The target was GldD, a bacterial lipoprotein associated with gliding motility. Its binding site combined a helical face, bearing both charged and nonpolar side chains, with neighbouring β-strands.

Target sequence: MRSLQSFLIGICFVGAFSSTSCERASIYPKPSAYFAHNFETPFFKTYENDFIRLPLNDRVQIKSSTKNSVEVYYPELKASLFLNYSPMELPLETLKLGMDRKLSEHNKKASAIVAFPYESPSENKKGVLYEIQGDAASAAQFYMSDGSSHFLSGALYFNTKPYYDSIYPSAQYIIRDVRTIMDQLEWKDAK

Starting nanobody (VHH) sequence: QVQLQESGGGLVMTGGSLRLSCAVSGRTSGILIYAWFRQAPGKEREFVSGMLWEGVITYSADSVKDRFTISRDKTKNTVYLQMNSLKPEDTAVYYCAAARVGILSPKSSPRNFDYWGQGTQVTVSS

A model of the two together, with the target as the first chain:
């Protein structure tokens, strides 16, 4: 008989705490950040061509390449990071406009674009990383440049058009690799 | 230090058009997003339209997306808001804003923007 009253009081108290917690849950982190913390840190191997040196995840495959471009394939994630190098024969602003046109193709299906600037004057590097949220064809895009001679762009695509929530952990994993690429990218002297 | 200065506000009849200008000066390196916000009397400041710096990618609030267009002129360092088919409910102070890191979406928050102009009044009369 006493346990029934104590149980009802306990339920009301718990319900009040649950409501209060929900109101405080106006936080930015999502369950997806939870998944990202469970992934092991990758090992990186140096990729080098005539123009650039950068780290690639040791679990990727070079699926195709040309003199100026490479498709970096993540077989376990069914995703490709396309990297394209251009010597700058056009102003940086013109090359950025071309990249923005590619981004525009995804604008109507994207729910948001998050932009992260990168600047390292001492390393002659500046650029932007774009995270594209929603049911867009590309999950991320970036560029890096020294402002005068070198331009590297990249775009992340998944082999199918999954719902955004289903690819979010995989996209975040590869975006972390992209940040490492941007941080460790080196331009090579052609001469 | 970035400075933003709005102009082009005024009084206009319902169905009319206005173009707002935002002159951008100072150290603009690293600014990736420009936007317009507005604040009607007694209301919170709300997102109107925004763009990435290159001007190709834009988002607008649902209430204005078919009537208002954000753009820029790189040579004048100026951001524009073209407002067509104006309605009395568009009456507000309009603010230009800029951000170095930010989220561009139809629901962008004022707290995501680092730099603000002083605003320009737009009044739409019936």

All structures and outcomes were predictions, with no affinity measurements behind them. Residues were numbered sequentially along each chain, not by an antibody scheme. In the starting model, the binder's CDR2 lay against the target helix around Lys96 to Ser104, CDR3 ran along the target strand from Ala112 to Pro117, and CDR1 reached target Pro117 and Val128. Each trial edited the reference, meaning the best design so far, and was compared with it.

In trial 1, Gly30→Trp/Val101→Leu/Arg111→Trp probably left the binder binding much less tightly, and was discarded. In the reference, CDR1 Gly30 had grazed target Pro117 and Glu119, CDR3 Val101 had packed against target Phe116 and Pro117, and CDR3 Arg111 had made no stable contact. The variant could not be placed reliably on the target. Added bulk may have disturbed the loops, but no single edit could be blamed.

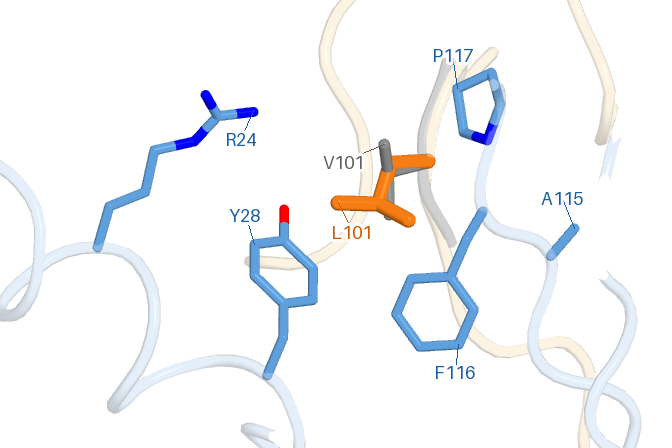
Val101→Leu near target Ala115, Phe116 and Pro117, with the old side chain gray, the new one orange and target residues blue. Throughout, dashed lines are the polar contacts of just the one model drawn; only those that persist from model to model count as bonds in the text.

In trial 2, the Gly102→Ile variant lost heavily to the reference on predicted affinity. Gly102, in CDR3, had formed a backbone-to-backbone hydrogen bond with target Ala115, and no dependable complex emerged with isoleucine. Glycine needs little room and adopts backbone angles that other residues resist, either of which may have mattered for this pairing.

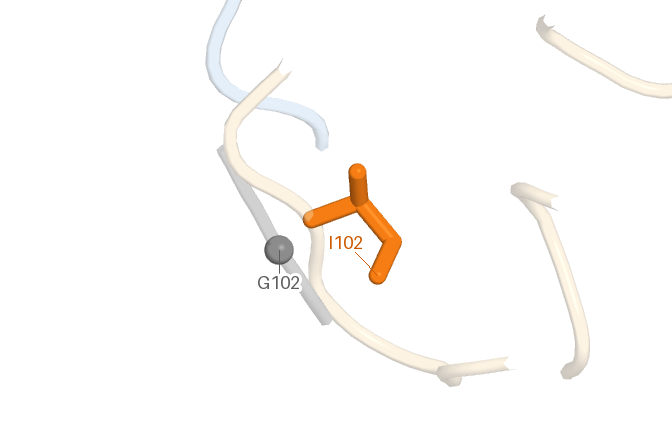
Gly102→Ile laid onto the earlier design's pose, with no target residue close enough to be drawn.

In trial 3, introducing Leu104→Ser greatly decreased the predicted affinity. The backbone of CDR3 Leu104 had been hydrogen-bonded to that of target Ile113. Serine has the same backbone groups, yet the binding mode became uncertain, suggesting that the leucine side chain helped hold the loop in position.

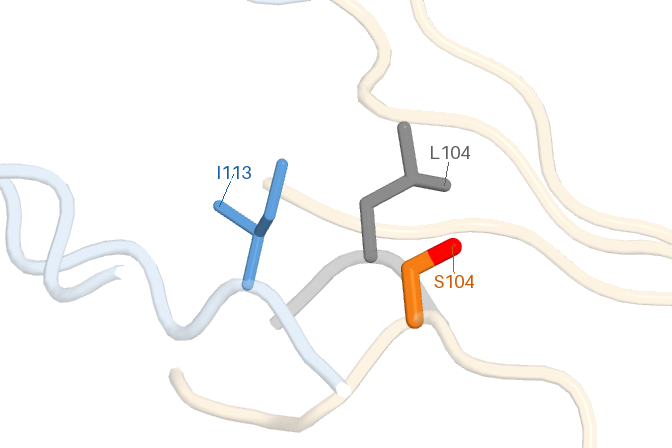
Leu104→Ser beside target Ile113.

In trial 4, upon Leu104→Phe, the complex was predicted to form less readily. The pairing with target Ile113 again gave way to an uncertain placement. The penalty was smaller than with serine, so nonpolar bulk may have helped, with a rigid ring an imperfect substitute for leucine.

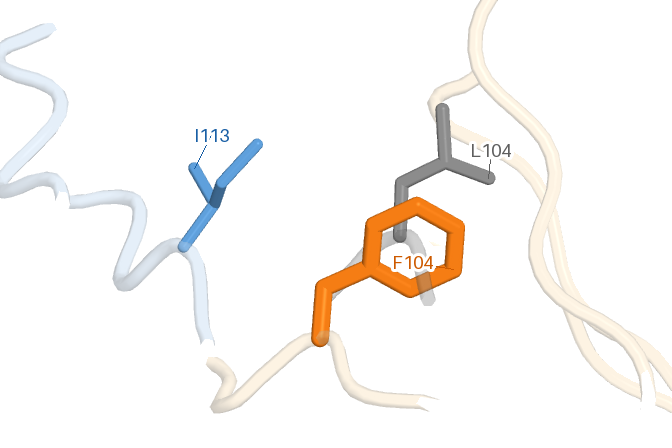
Leu104→Phe beside target Ile113.

In trial 5, Val101→Glu probably tightened binding, and the variant became the reference. Valine had packed against target Phe116 and Pro117, whereas glutamate kept only Pro117. Binder Ile103 gained contact with target Ala112, and binder Leu32 lost target Ala115. No salt bridge appeared, and the contacts did not clearly explain the gain. The position may have been exposed enough for the carboxylate to stay solvated.

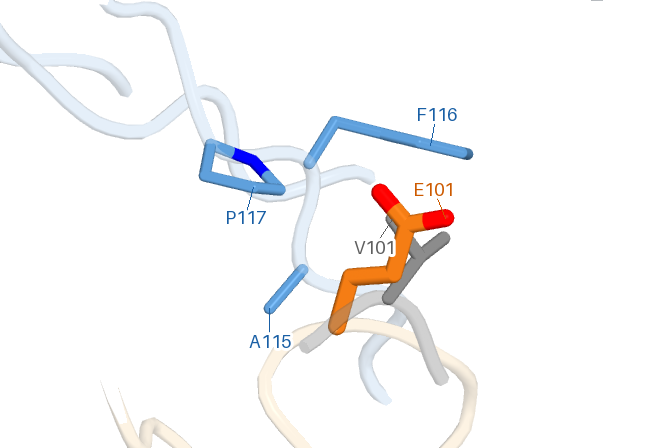
Val101→Glu near target Ala115, Phe116 and Pro117.

In trial 6, the Val56→Ile/Tyr59→Asn/Pro106→Thr variant lost to the reference on computed affinity. CDR2 Tyr59 had covered target Ala110 through Ile113 and hydrogen-bonded to the Ala110 backbone, while asparagine bonded to target Asn107 instead. At binder position 56, packing against target Asp100 and Arg101 dwindled to a light touch, and position 106 in CDR3 lost its marginal contact with target Ser111. The binder shifted, with its Ile57 leaving target Ile113 for Asn107. The new polar contacts apparently did not repay the lost packing, although the edits could not be separated.

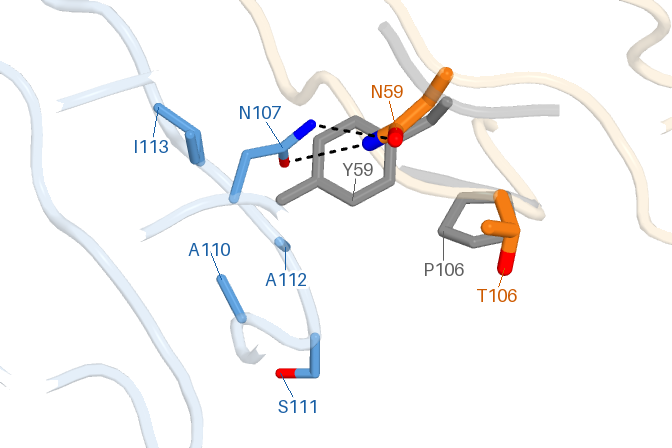
Tyr59→Asn and Pro106→Thr with target Asn107 and Ala110 through Ile113.

In trial 7, introducing Tyr59→Ser sharply decreased the modelled affinity and left no credible docking arrangement. Serine retained a hydroxyl but was presumably too short either to reach the backbone of target Ala110 or to cover the adjoining strand as the ring had.

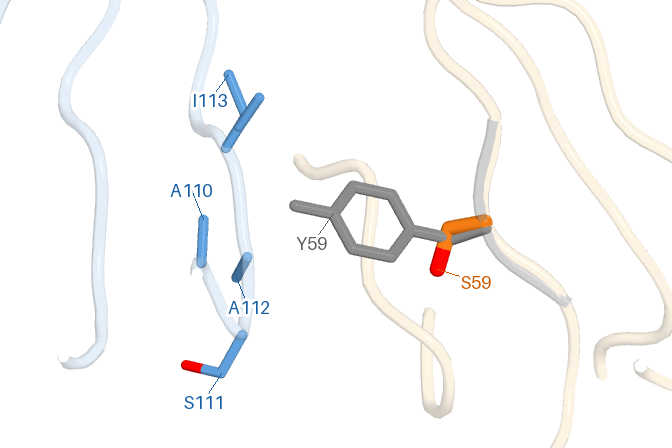
Tyr59→Ser laid onto the earlier design's pose, near target Ala110 through Ile113.

In trial 8, upon Tyr59→Phe, the complex was predicted to form more readily, and this edit joined Glu101 in the reference. Phenylalanine gave up the hydrogen bond to target Ala110 but still packed along Ala110, Ser111, Ala112 and Ile113. Binder Leu32 regained target Ala115, while binder Glu54 and Val56 lost some packing on the helix. The ring therefore seemed to be the useful part of tyrosine. A partly buried hydroxyl can cost more in lost hydration than its hydrogen bond returns.

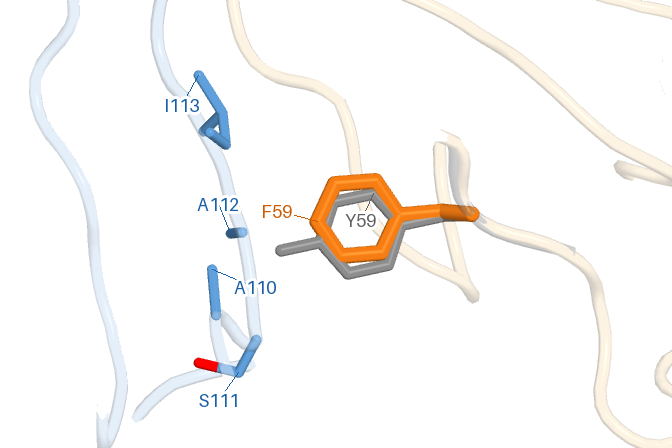
Tyr59→Phe near target Ala110 through Ile113, with the old binder laid onto the new pose.

In trial 9, Gly55→His/Gly102→Leu/Arg111→Phe probably weakened binding greatly, and was not kept. CDR2 Gly55 had only brushed target Asp100, binder Gly102 had paired with target Ala115, and binder Arg111 had no lasting contact. The variant found no well-defined position. Replacing Gly102 was a plausible cause given trial 2, but the other edits may have contributed.

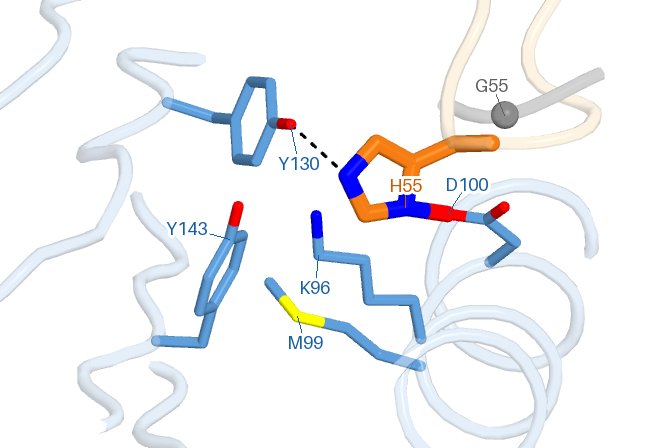
Gly55→His near target Lys96, Met99, Asp100 and Tyr130.

In trial 10, the Glu101→Lys/Gly102→Tyr/Ser105→Gly variant fell far behind the reference on predicted affinity. These CDR3 positions had engaged target Pro117, Ala115 and Ala112, respectively, and no trustworthy interface remained. The edits reversed a charge, added a ring and removed a small side chain all at once, so their shares of the loss were unknown.

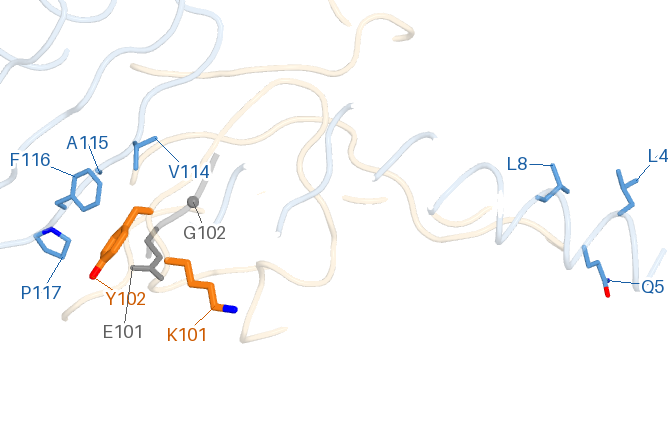
Gly102→Tyr and Glu101→Lys with target residues including Val114 through Pro117.

In trial 11, introducing Phe59→Met greatly decreased the predicted affinity. Methionine touched the same target stretch, Ala110 through Ile113, but the binder shifted, and its Glu54 came against target Asp100. Nonpolar character alone was apparently insufficient. A flat, rigid ring may have seated CDR2 in a way that a flexible chain could not.

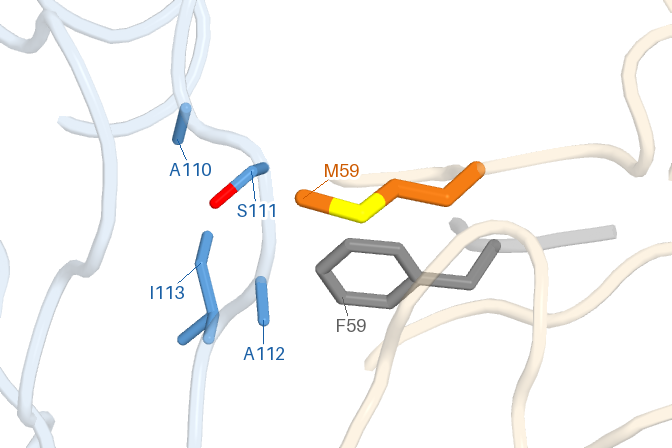
Phe59→Met against target Ala110 through Ile113.

In trial 12, upon Leu32→Ile, the complex was expected to form less readily, so leucine stayed. Both isomers packed from CDR1 against target Ala115, Pro117 and Val128, and the contacts thus offered no explanation. Branching closer to the backbone may have fitted this nonpolar patch less well.

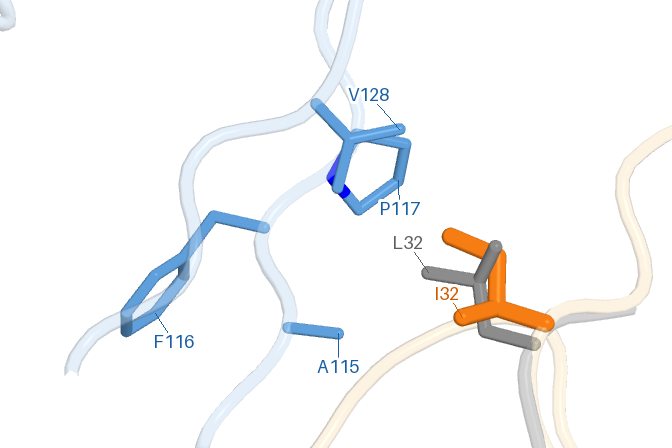
Leu32→Ile near target Ala115, Phe116, Pro117 and Val128.

In trial 13, Ser105→Lys probably left the binder binding less tightly than the reference. Lysine preserved this CDR3 position's packing against target Ala112 and gained no acidic partner. The long, charged side chain may have carried a cost with no return, though the contacts did not establish this.

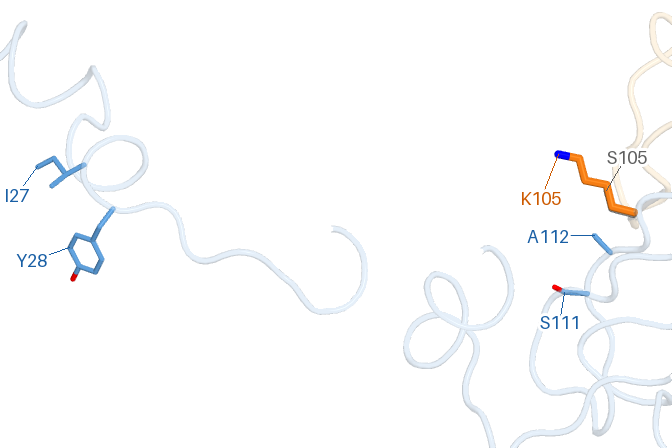
Ser105→Lys near target Ser111, Ala112, Ile27 and Tyr28.

In trial 14, the Leu52→Gly variant lost to the reference by a wide margin on modelled affinity. CDR2 Leu52 had packed against target Ile113 and Tyr130, and glycine reached neither. The binder moved, bringing its Glu54 and Val56 onto target Asp100 and drawing its Ile57 off target Ser104. Removing the side chain likely left a gap in the hydrophobic interface and loosened the loop.

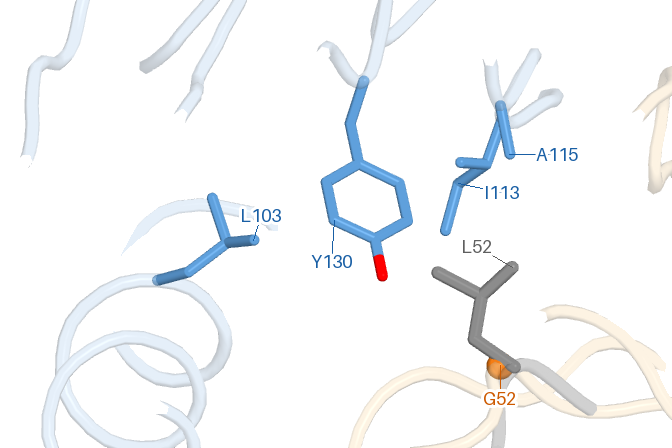
Leu52→Gly near target Leu103, Ile113, Ala115 and Tyr130.

In trial 15, introducing Gly102→Tyr severely decreased the computed affinity. The backbone pairing with target Ala115 was replaced by an unreliable pose, as with isoleucine. This edit alone could therefore have accounted for trial 10, and it strengthened the inference that the position needed glycine.

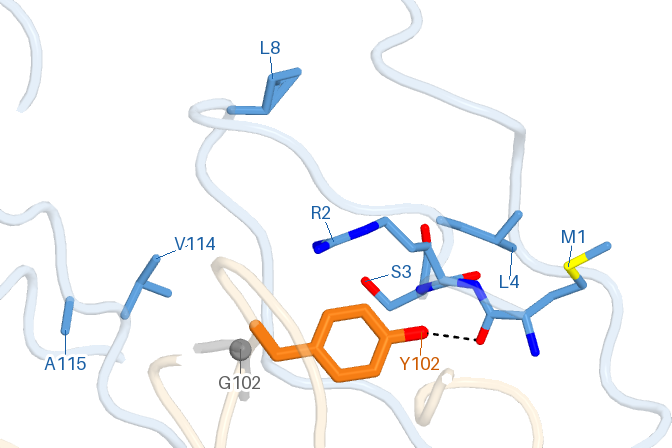
Gly102→Tyr with target residues including Val114 and Ala115.

In trial 16, upon Ile57→Asn, the complex was predicted to form about as readily, and the reference was unchanged. Asparagine packed against target Leu103, Ser104 and Ile113, as isoleucine had. This CDR2 position apparently tolerated a polar residue of similar size, perhaps because the surface it faced was itself partly polar.

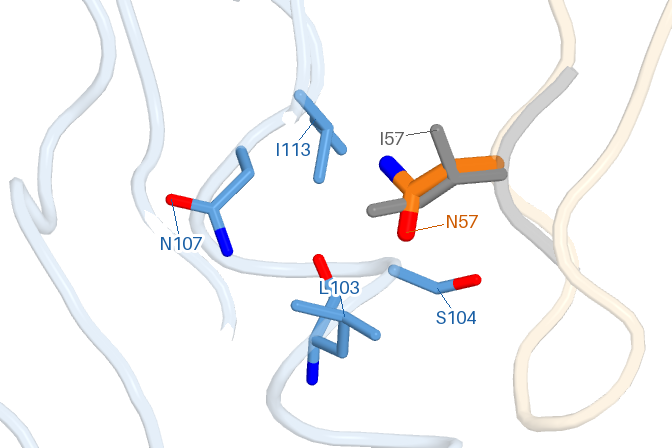
Ile57→Asn near target Leu103, Ser104, Asn107 and Ile113.

In trial 17, Glu54→Asn/Ile57→Thr/Ser109→Pro probably tightened binding, and the variant became the reference. CDR2 Glu54 had formed a salt bridge with target Lys96 but lay close to the like charges of target Glu93 and Asp100. Neutral asparagine gave up the bridge, packed against target Leu97 and Asp100, and hydrogen-bonded to Asp100. Binder Thr57 traded isoleucine's packing for a hydrogen bond to the backbone of target Ser104. In CDR3, Ser109 had grazed target Glu23, and proline made no persistent contact. As the binder shifted, its Trp53 met target Lys96 and its Val56 met Arg101, while its Leu32 and Leu52 lost target Ala115 and Ile113, respectively. Relief of charge repulsion and the new hydrogen bonds were plausible contributors, but none of the edits was tested alone.

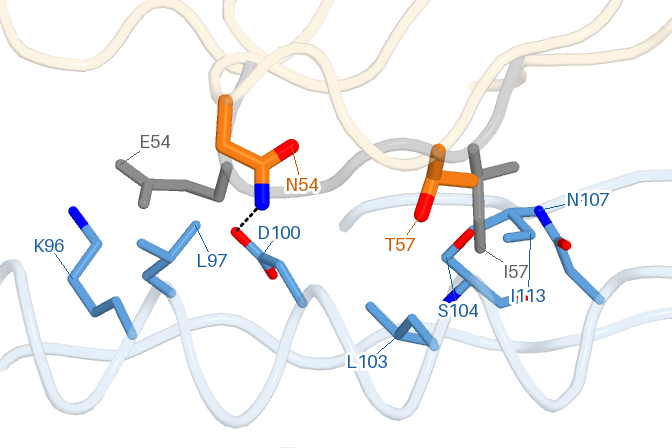
Ile57→Thr and Glu54→Asn with target residues including Lys96, Leu97, Asp100 and Ser104.

The best design overall carried Glu54→Asn/Ile57→Thr/Tyr59→Phe/Val101→Glu/Ser109→Pro. It was predicted to bind far better than the starting nanobody, with a confidently modelled interface.

Final sequence: QVQLQESGGGLVMTGGSLRLSCAVSGRTSGILIYAWFRQAPGKEREFVSGMLWNGVTTFSADSVKDRFTISRDKTKNTVYLQMNSLKPEDTAVYYCAAAREGILSPKSPPRNFDYWGQGTQVTVSS

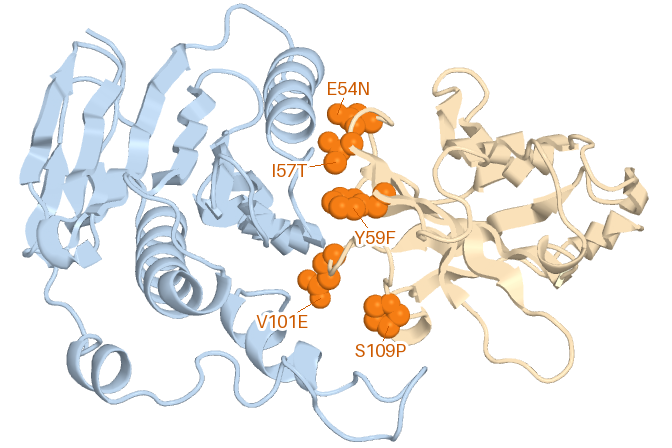
The whole final complex, with the target pale blue, the binder pale orange and side chains that differ from the start as orange spheres.

Taken together, the predictions favored a binder that paired its CDR3 backbone with the target strand, through Gly102 to target Ala115 and Leu104 to target Ile113, with Ile103 and Ser105 packing alongside. They favored an aromatic ring at binder position 59, best as phenylalanine, over target Ala110 through Ile113. Leucine was preferred at binder position 32, against target Pro117 and Val128, and at position 52, against target Tyr130. Glutamate outperformed valine at position 101, beside target Pro117.

Along the target helix, the best model used Trp53 and the neutral, polar Asn54 to hydrogen-bond with target Asp100, and Thr57 to bond with the backbone of target Ser104, although support for Asn54 and Thr57 came only from a combined change. The predictions argued against adding a side chain at binder position 102, putting a small or nonaromatic residue at 59, removing the side chain at 52, replacing Leu104 with serine or phenylalanine, and placing isoleucine at 32 or lysine at 105.